The target is profilin-1 (pfn-1) from Caenorhabditis elegans.

Target sequence: MSGWNAYIDTMTAAAPSIKRCAIVGAADGSVWARTEADNVFKASEEELKTFVALFNDVTQVPAKGADIEGVHYVVPRTEESLIFGKKENTGFFAVKTKSAVLIAVYEGPNEVAAQVRKAVESMQTYLNNAGY

Starting nanobody, numbered sequentially along the chain: EVQLVESGGGLVQPGGSLTLSCAASGFTFDDYALAWYRQAPGKKRELVAGISSGGSTVYMDSVKGRFTISRDNAKNSVYLQMNSLRAEDTAVYYCAAPLPEPYGYGFDYWGQGTLVTVSS

Modelled complex:
Amino acid sequence: MSGWNAYIDTMTAAAPSIKRCAIVGAADGSVWARTEADNVFKASEEELKTFVALFNDVTQVPAKGADIEGVHYVVPRTEESLIFGKKENTGFFAVKTKSAVLIAVYEGPNEVAAQVRKAVESMQTYLNNAGY
Amino acid sequence: EVQLVESGGGLVQPGGSLTLSCAASGFTFDDYALAWYRQAPGKKRELVAGISSGGSTVYMDSVKGRFTISRDNAKNSVYLQMNSLRAEDTAVYYCAAPLPEPYGYGFDYWGQGTLVTVSS
Repeated sequence: MSGWNAYIDTMTAAAPSIKRCAIVGAADGSVWARTEADNVFKASEEELKTFVALFNDVTQVPAKGADIEGVHYVVPRTEESLIFGKKENTGFFAVKTKSAVLIAVYEGPNEVAAQVRKAVESMQTYLNNAGY
Repeated sequence: EVQLVESGGGLVQPGGSLTLSCAASGFTFDDYALAWYRQAPGKKRELVAGISSGGSTVYMDSVKGRFTISRDNAKNSVYLQMNSLRAEDTAVYYCAAPLPEPYGYGFDYWGQGTLVTVSS
């Protein structure tokens, strides 16, 4: 648990517009680490299990949108290991690694979204190269 | 050759209603979520409402309950029904689509816009 918290800190430092984020198991949505305290990432176990299963066929996600932390987002489009959603001035980026899904919830306009995407994809690459 | 053409804007009094329309062409409309954005003078573009390809919706908080986004896939069109209009709704309204781009992160293409002015 504590080792995974360092990756949370790295992502939030790289993209300060990230308000909440988590690293969860790709198979079952189990929480390996998340933002805590004032910015608790508060998705339920059932919601996370449903969310990570979206990566089994990302091509179906734009038709339905996605829910995280009880919030519904439209998903404009997807990529093989990437799902992102929009609602108001907020959004999320989620990327899949070999074993995990990285989820970052942010606030801000599209300029901010690019920074968030870069932060999560950099961590995705790092974790994949480390075998995760 | 992708085109998004907005229409239906105009001058309306507070409390009034307008319906905005967006005709889309040059892409497979049914495959994508669509959105309405707006940009008030001196402000950044903001997402007003979005609709998934299957019909689920999101709205910004200040328009929820007053605006309704809808789509007609047979006509390649998306609509914004705006009721109970307020002065702060004054903006250029843009229809937006996500086009296939390897580096995109949202609704990346949008039309020329249609002006909505709410004034007493």

Every structure and binding outcome here comes from computational prediction, and none has been measured.

Problem: Up, down or flat: how does the replacement E101P, in the binder's CDR3 loop, affect predicted binding?

Solution: Probably down. Neither this design nor the starting one can be placed reliably on the target, so there are no contacts to explain the difference. The starting nanobody remains the current lead.

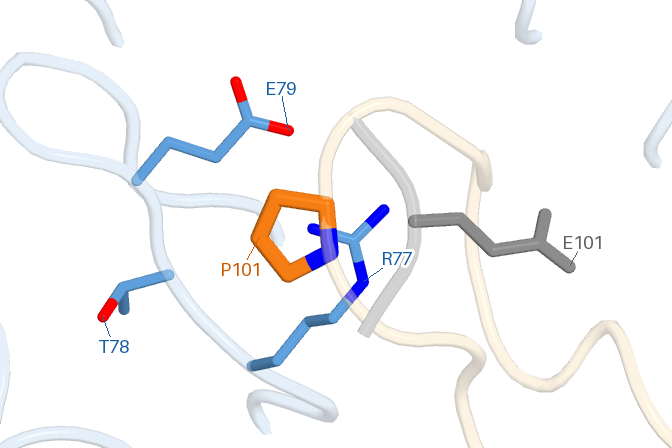
E101P is shown near target Arg77, Thr78 and Glu79, with the old side chain gray, the new one orange and target residues blue. These views use one predicted model apiece and draw its polar contacts as dashes; a bond that most other predictions lack is treated as absent in the text.

Problem: Does V58T in CDR2, together with E101P, improve the fit to the target?

Solution: No, predicted binding probably worsens. The nanobody still has no settled position on profilin, leaving the cause unclear. Neither replacement is kept.

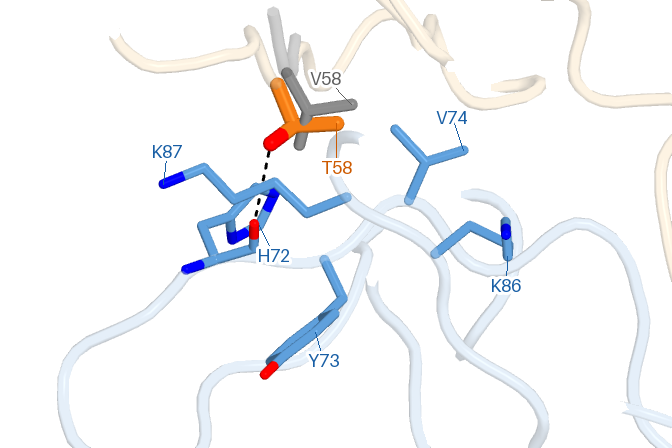
V58T is shown with target His72, Tyr73, Val74, Lys86 and Lys87.

Problem: The claim is that D31A, in CDR1, makes a better binder than the current lead. Agree or disagree?

Solution: Agree, it is predicted to bind far better. The nanobody now takes up a defined position, although its Ala31 only grazes target Pro62. So faint a contact suggests that the benefit comes from removing the aspartate, whose charged group may be costly to bring against this surface. This design becomes the current lead.

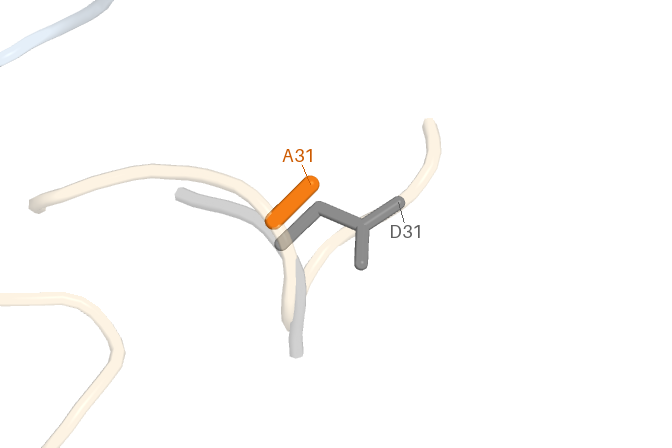
D31A is shown with no target residue close enough to draw.

Problem: What do S52G in CDR2 and P100E and Y105I in CDR3 together do to affinity?

Solution: They raise predicted affinity greatly. Binder Tyr105 lies against Ala113, Ala114 and Arg117 of a target helix. The smaller Ile105 keeps both alanines, trades Arg117 for target Phe93 and Asn110, and adds a backbone hydrogen bond to target Lys86. Binder Glu100 makes a backbone hydrogen bond to target Arg77, where Pro100 had no lasting contact. Binder Gly52 gives up the serine's hydrogen bond to the backbone of target Ala63.

Elsewhere, binder Glu101 gains packing and a salt bridge with target Arg77, binder Ser56 settles against target Lys64, and binder Val58 leaves target Lys87. A closer nonpolar fit and new backbone bonds plausibly help, but this comparison cannot divide the credit. All three replacements are carried forward.

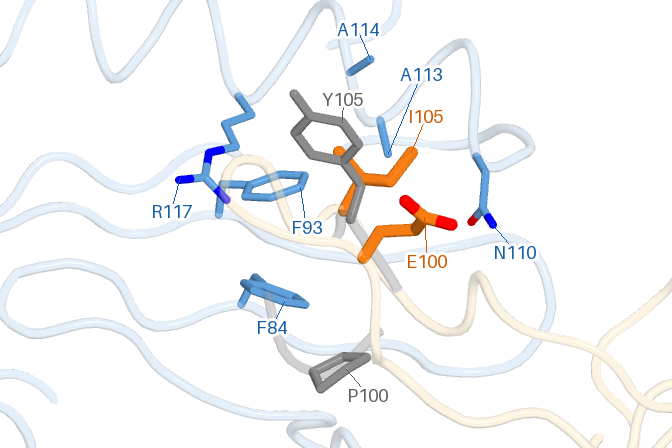
Y105I and P100E are shown with target Phe84, Phe93, Asn110, Ala113, Ala114 and Arg117.

Problem: Does E101W in CDR3 send binding up, send it down or leave it flat?

Solution: Predicted binding is flat. Binder Trp101 still rests on target Arg77 but cannot form the glutamate's salt bridge. Binder Pro98 gains a backbone hydrogen bond to that arginine, while binder Leu47, Ser56 and Asp61 lose interactions with target Lys86, His72 and Lys87, respectively. The salt bridge to Arg77 appears dispensable, and the current lead stays.

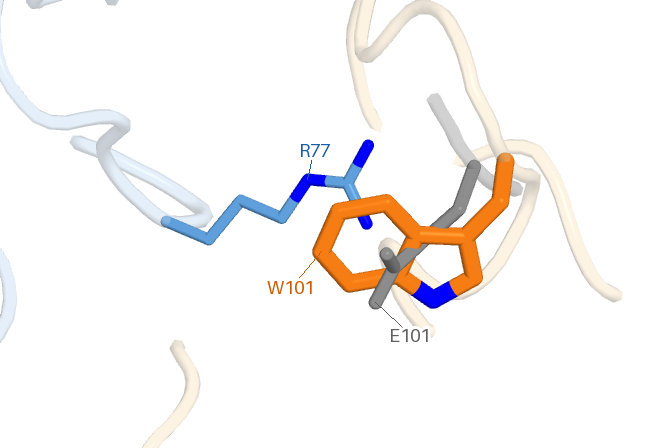
E101W is shown beside target Arg77.

Problem: Do S56D in CDR2 and E101P improve complementarity at the interface?

Solution: No, modelled binding is about unchanged. Binder Asp56 keeps the serine's hydrogen bond to target His72 and lies against both His72 and Lys64, but loses the bond to that lysine's backbone. Binder Pro101 touches target Arg77 and Glu79 with no salt bridge. Backbone hydrogen bonds from binder Gly54, Glu100 and Ile105 disappear as new contacts form with target Pro62 and Lys87, so gains and losses may cancel. The pair is not kept.

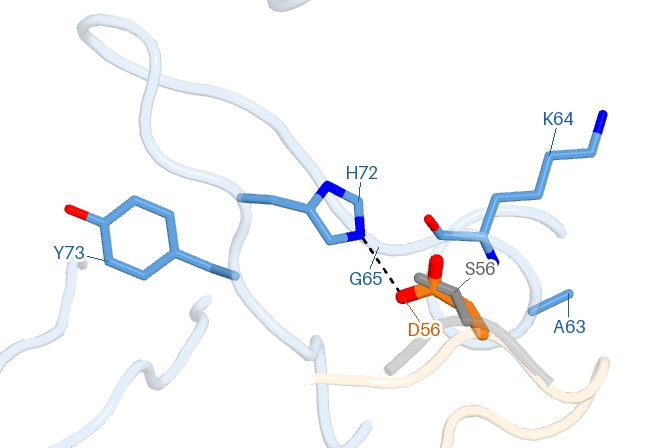
S56D is shown with target Ala63, Lys64, Gly65, His72 and Tyr73.

Problem: Agree or disagree: I105Y, which restores the CDR3 tyrosine, gives a better binder than the current lead?

Solution: Disagree; it is predicted to bind worse. Binder Tyr105 still meets target Asn110, Ala113 and Ala114, but loses target Phe93 and the backbone bond to target Lys86. Binder Glu101 also loses its packing and salt bridge with target Arg77, though new backbone bonds form to target Arg77 and Arg117. This design isolates position 105 and suggests that a compact aliphatic side chain suits the largely nonpolar patch better than a long phenolic one. Ile105 stays.

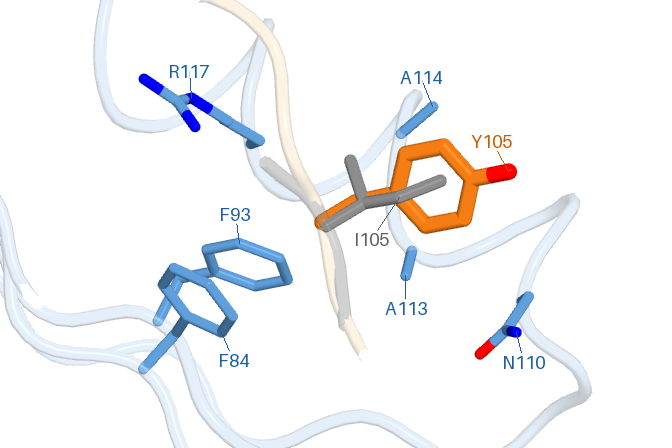
I105Y is shown among target Phe84, Phe93, Asn110, Ala113, Ala114 and Arg117.

Problem: What does S53T in CDR2 do to affinity for the target?

Solution: It leaves predicted affinity about the same. Binder Ser53 bonds backbone to backbone with target Pro62, and its hydroxyl reaches the backbones of target Pro62 and Ala63. Threonine, with its extra methyl group, exchanges the hydroxyl's bond to Pro62 for packing against that residue. With contacts also shifting at binder Val58 and Pro98, the trade seems even. Ser53 is retained.

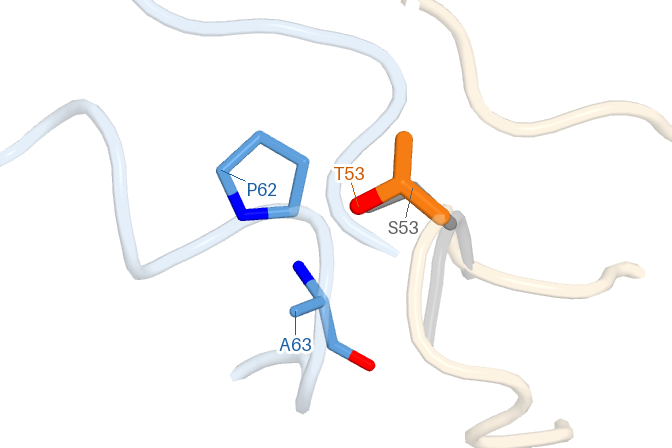
S53T is shown next to target Pro62 and Ala63.

Problem: Up, down or flat: how does S56D combined with Y103E in CDR3 affect binding?

Solution: Slightly up, by prediction. Binder Asp56 again gives up the bond to the backbone of target Lys64, stays against that lysine, and adds packing to its hydrogen bond with target His72. Binder residue 103 only brushes target Arg117, whether tyrosine or glutamate. Binder Val58 regains target Lys87, while binder Glu101 loses its packing and salt bridge with target Arg77.

Both new acids sit near basic target residues, so general charge attraction may help, although neither forms a salt bridge. Neither replacement is tested alone, and both enter the current lead.

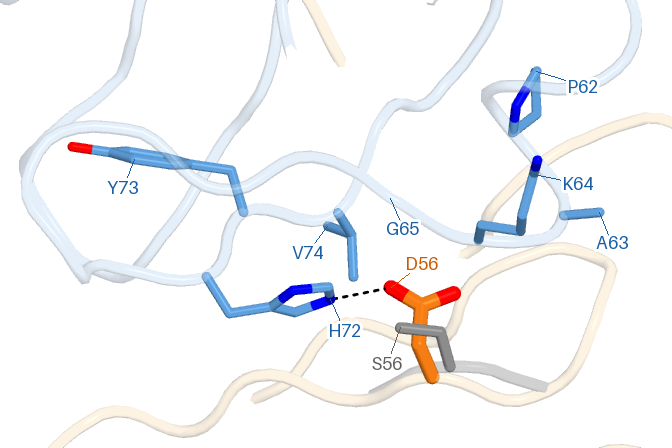
S56D is shown with target residues including Pro62, Lys64, His72 and Val74.

Problem: Do S53P and I105Y together improve complementarity with the target?

Solution: No, predicted binding becomes far worse, and the nanobody no longer has a dependable position on profilin. Proline lacks both the hydroxyl and the backbone NH of binder Ser53, so it probably disrupts the hydrogen bonds to target Pro62 and Ala63. Tyrosine at binder position 105 is already unfavorable by itself, however, so the proline cannot take all the blame. Both are dropped.

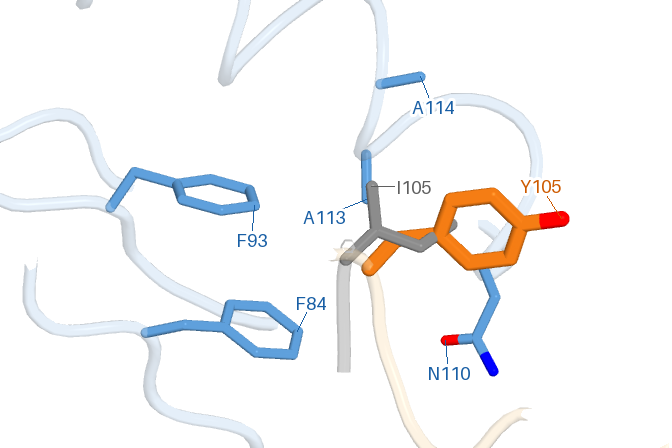
I105Y is shown with target Phe84, Phe93, Asn110, Ala113 and Ala114.

Problem: The claim is that I51V in CDR2 plus E101P outperforms the current lead. Agree or disagree?

Solution: Disagree; expected binding is about equal. Binder residue 51 only skims target Val74 with either side chain. Binder Glu101 now holds target Arg77 through a backbone hydrogen bond, and Pro101 preserves it, presumably because proline still offers a carbonyl oxygen. The current lead is unchanged.

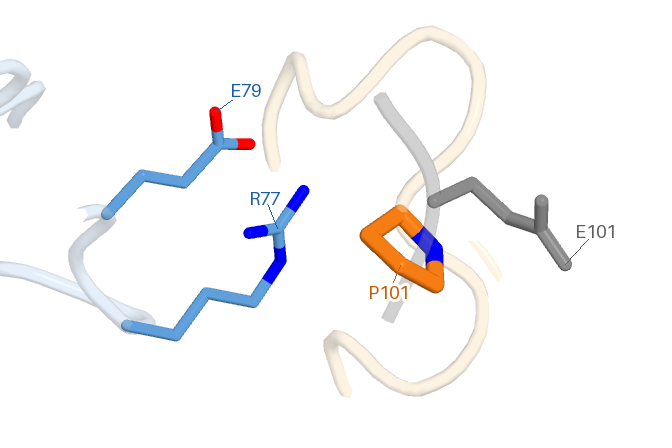
E101P is shown near target Arg77 and Glu79.

Problem: What does I105Y alone do to affinity, now that the binder carries Asp56 and Glu103?

Solution: It lowers predicted affinity. This time binder Tyr105 keeps all of the isoleucine's partners, including target Phe93 and Lys86, so its own contacts do not explain the drop. Farther away, binder Ser53 loses its side-chain bond to target Pro62 and binder Val58 leaves target Lys87, while binder Lys44 gains packing with target Pro109 and a salt bridge with target Glu111. The larger ring may alter how the whole nanobody sits. Isoleucine is retained.

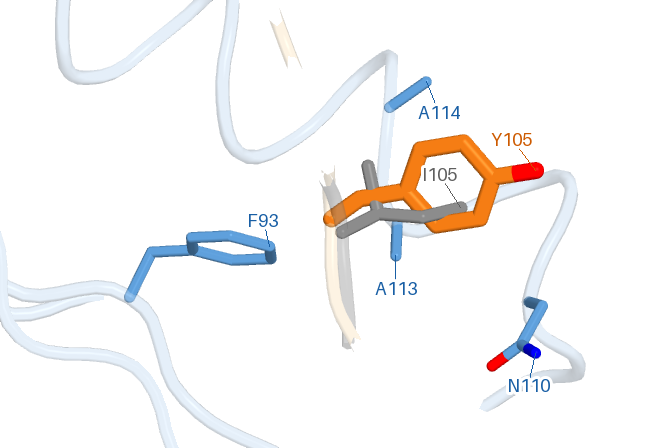
I105Y is shown against target Phe93, Asn110, Ala113 and Ala114.

Problem: Is binding up, down or flat with P102Q in CDR3?

Solution: Flat, as computed. Binder Pro102 makes a backbone hydrogen bond to target Arg117, whereas Gln102 has no persistent contact with the target. That bond apparently contributes little, and the replacement is not adopted.

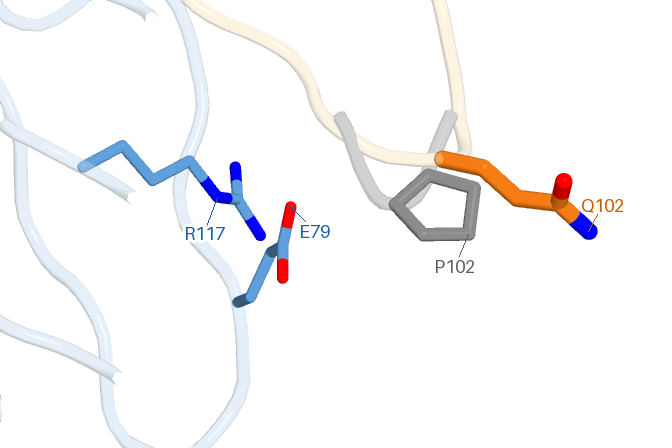
P102Q is shown with target Glu79 and Arg117.

Problem: Do G55D in CDR2 and L99K in CDR3 improve the fit at the interface?

Solution: No, predicted binding is essentially unchanged. Binder residue 55 remains at the fringe of target Ala63, and binder Lys99 keeps the leucine's backbone bond to target Arg77, suggesting that neither side chain matters much. Binder Ser53 trades a hydrogen bond for packing with target Pro62, and binder Gly54 and Ile105 lose backbone bonds at no evident cost. Neither replacement is kept.

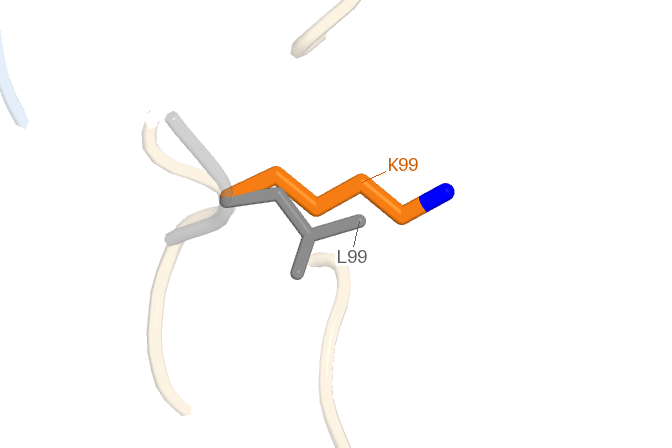
L99K is shown with no target residue near enough to draw.

The best design overall carries D31A, S52G, S56D, P100E, Y103E and Y105I. It has a confidently modelled interface and is predicted to bind far better than the starting nanobody.

Its sequence: EVQLVESGGGLVQPGGSLTLSCAASGFTFDAYALAWYRQAPGKKRELVAGIGSGGDTVYMDSVKGRFTISRDNAKNSVYLQMNSLRAEDTAVYYCAAPLEEPEGIGFDYWGQGTLVTVSS

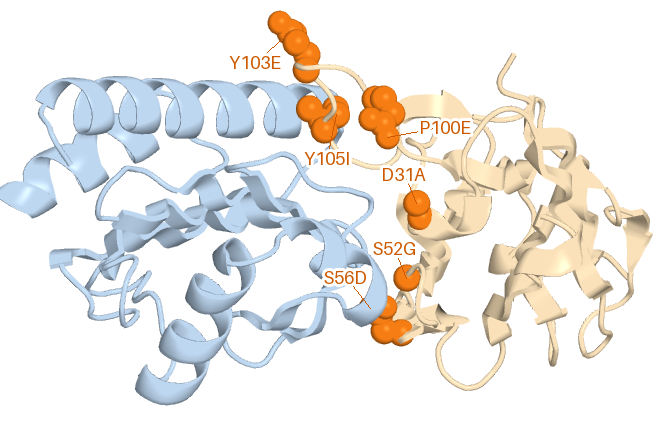
The whole final complex is shown with the target pale blue, the binder pale orange and the side chains that differ from the start as orange spheres.

Against this target, the predictions favor a compact, branched hydrophobic side chain at binder position 105, where isoleucine meets target Phe93 and the helix bearing Asn110, Ala113 and Ala114. They also favor alanine over aspartate at binder position 31. Serine or threonine suits binder position 53, bonding to the backbone of target Pro62 and Ala63. Acids at binder positions 56 and 103 help slightly as a pair, while Gly52 and Glu100 are supported only in combination with Ile105.

Much of the remaining modelled interface rests on packing and backbone hydrogen bonds. Binder Val58 and Phe107 cover the target strand from His72 to Val74, and binder Tyr32, Ala33 and Pro98 gather around target Pro76 and Arg77. Framework Leu47 and Met60 meet target Glu88. Binder positions 99, 101 and 102 engage the target's arginines through the backbone and, once the interface is established, tolerate the side chains tried without gain. The predictions argue against tyrosine at 105, most strongly when it is paired with proline at 53.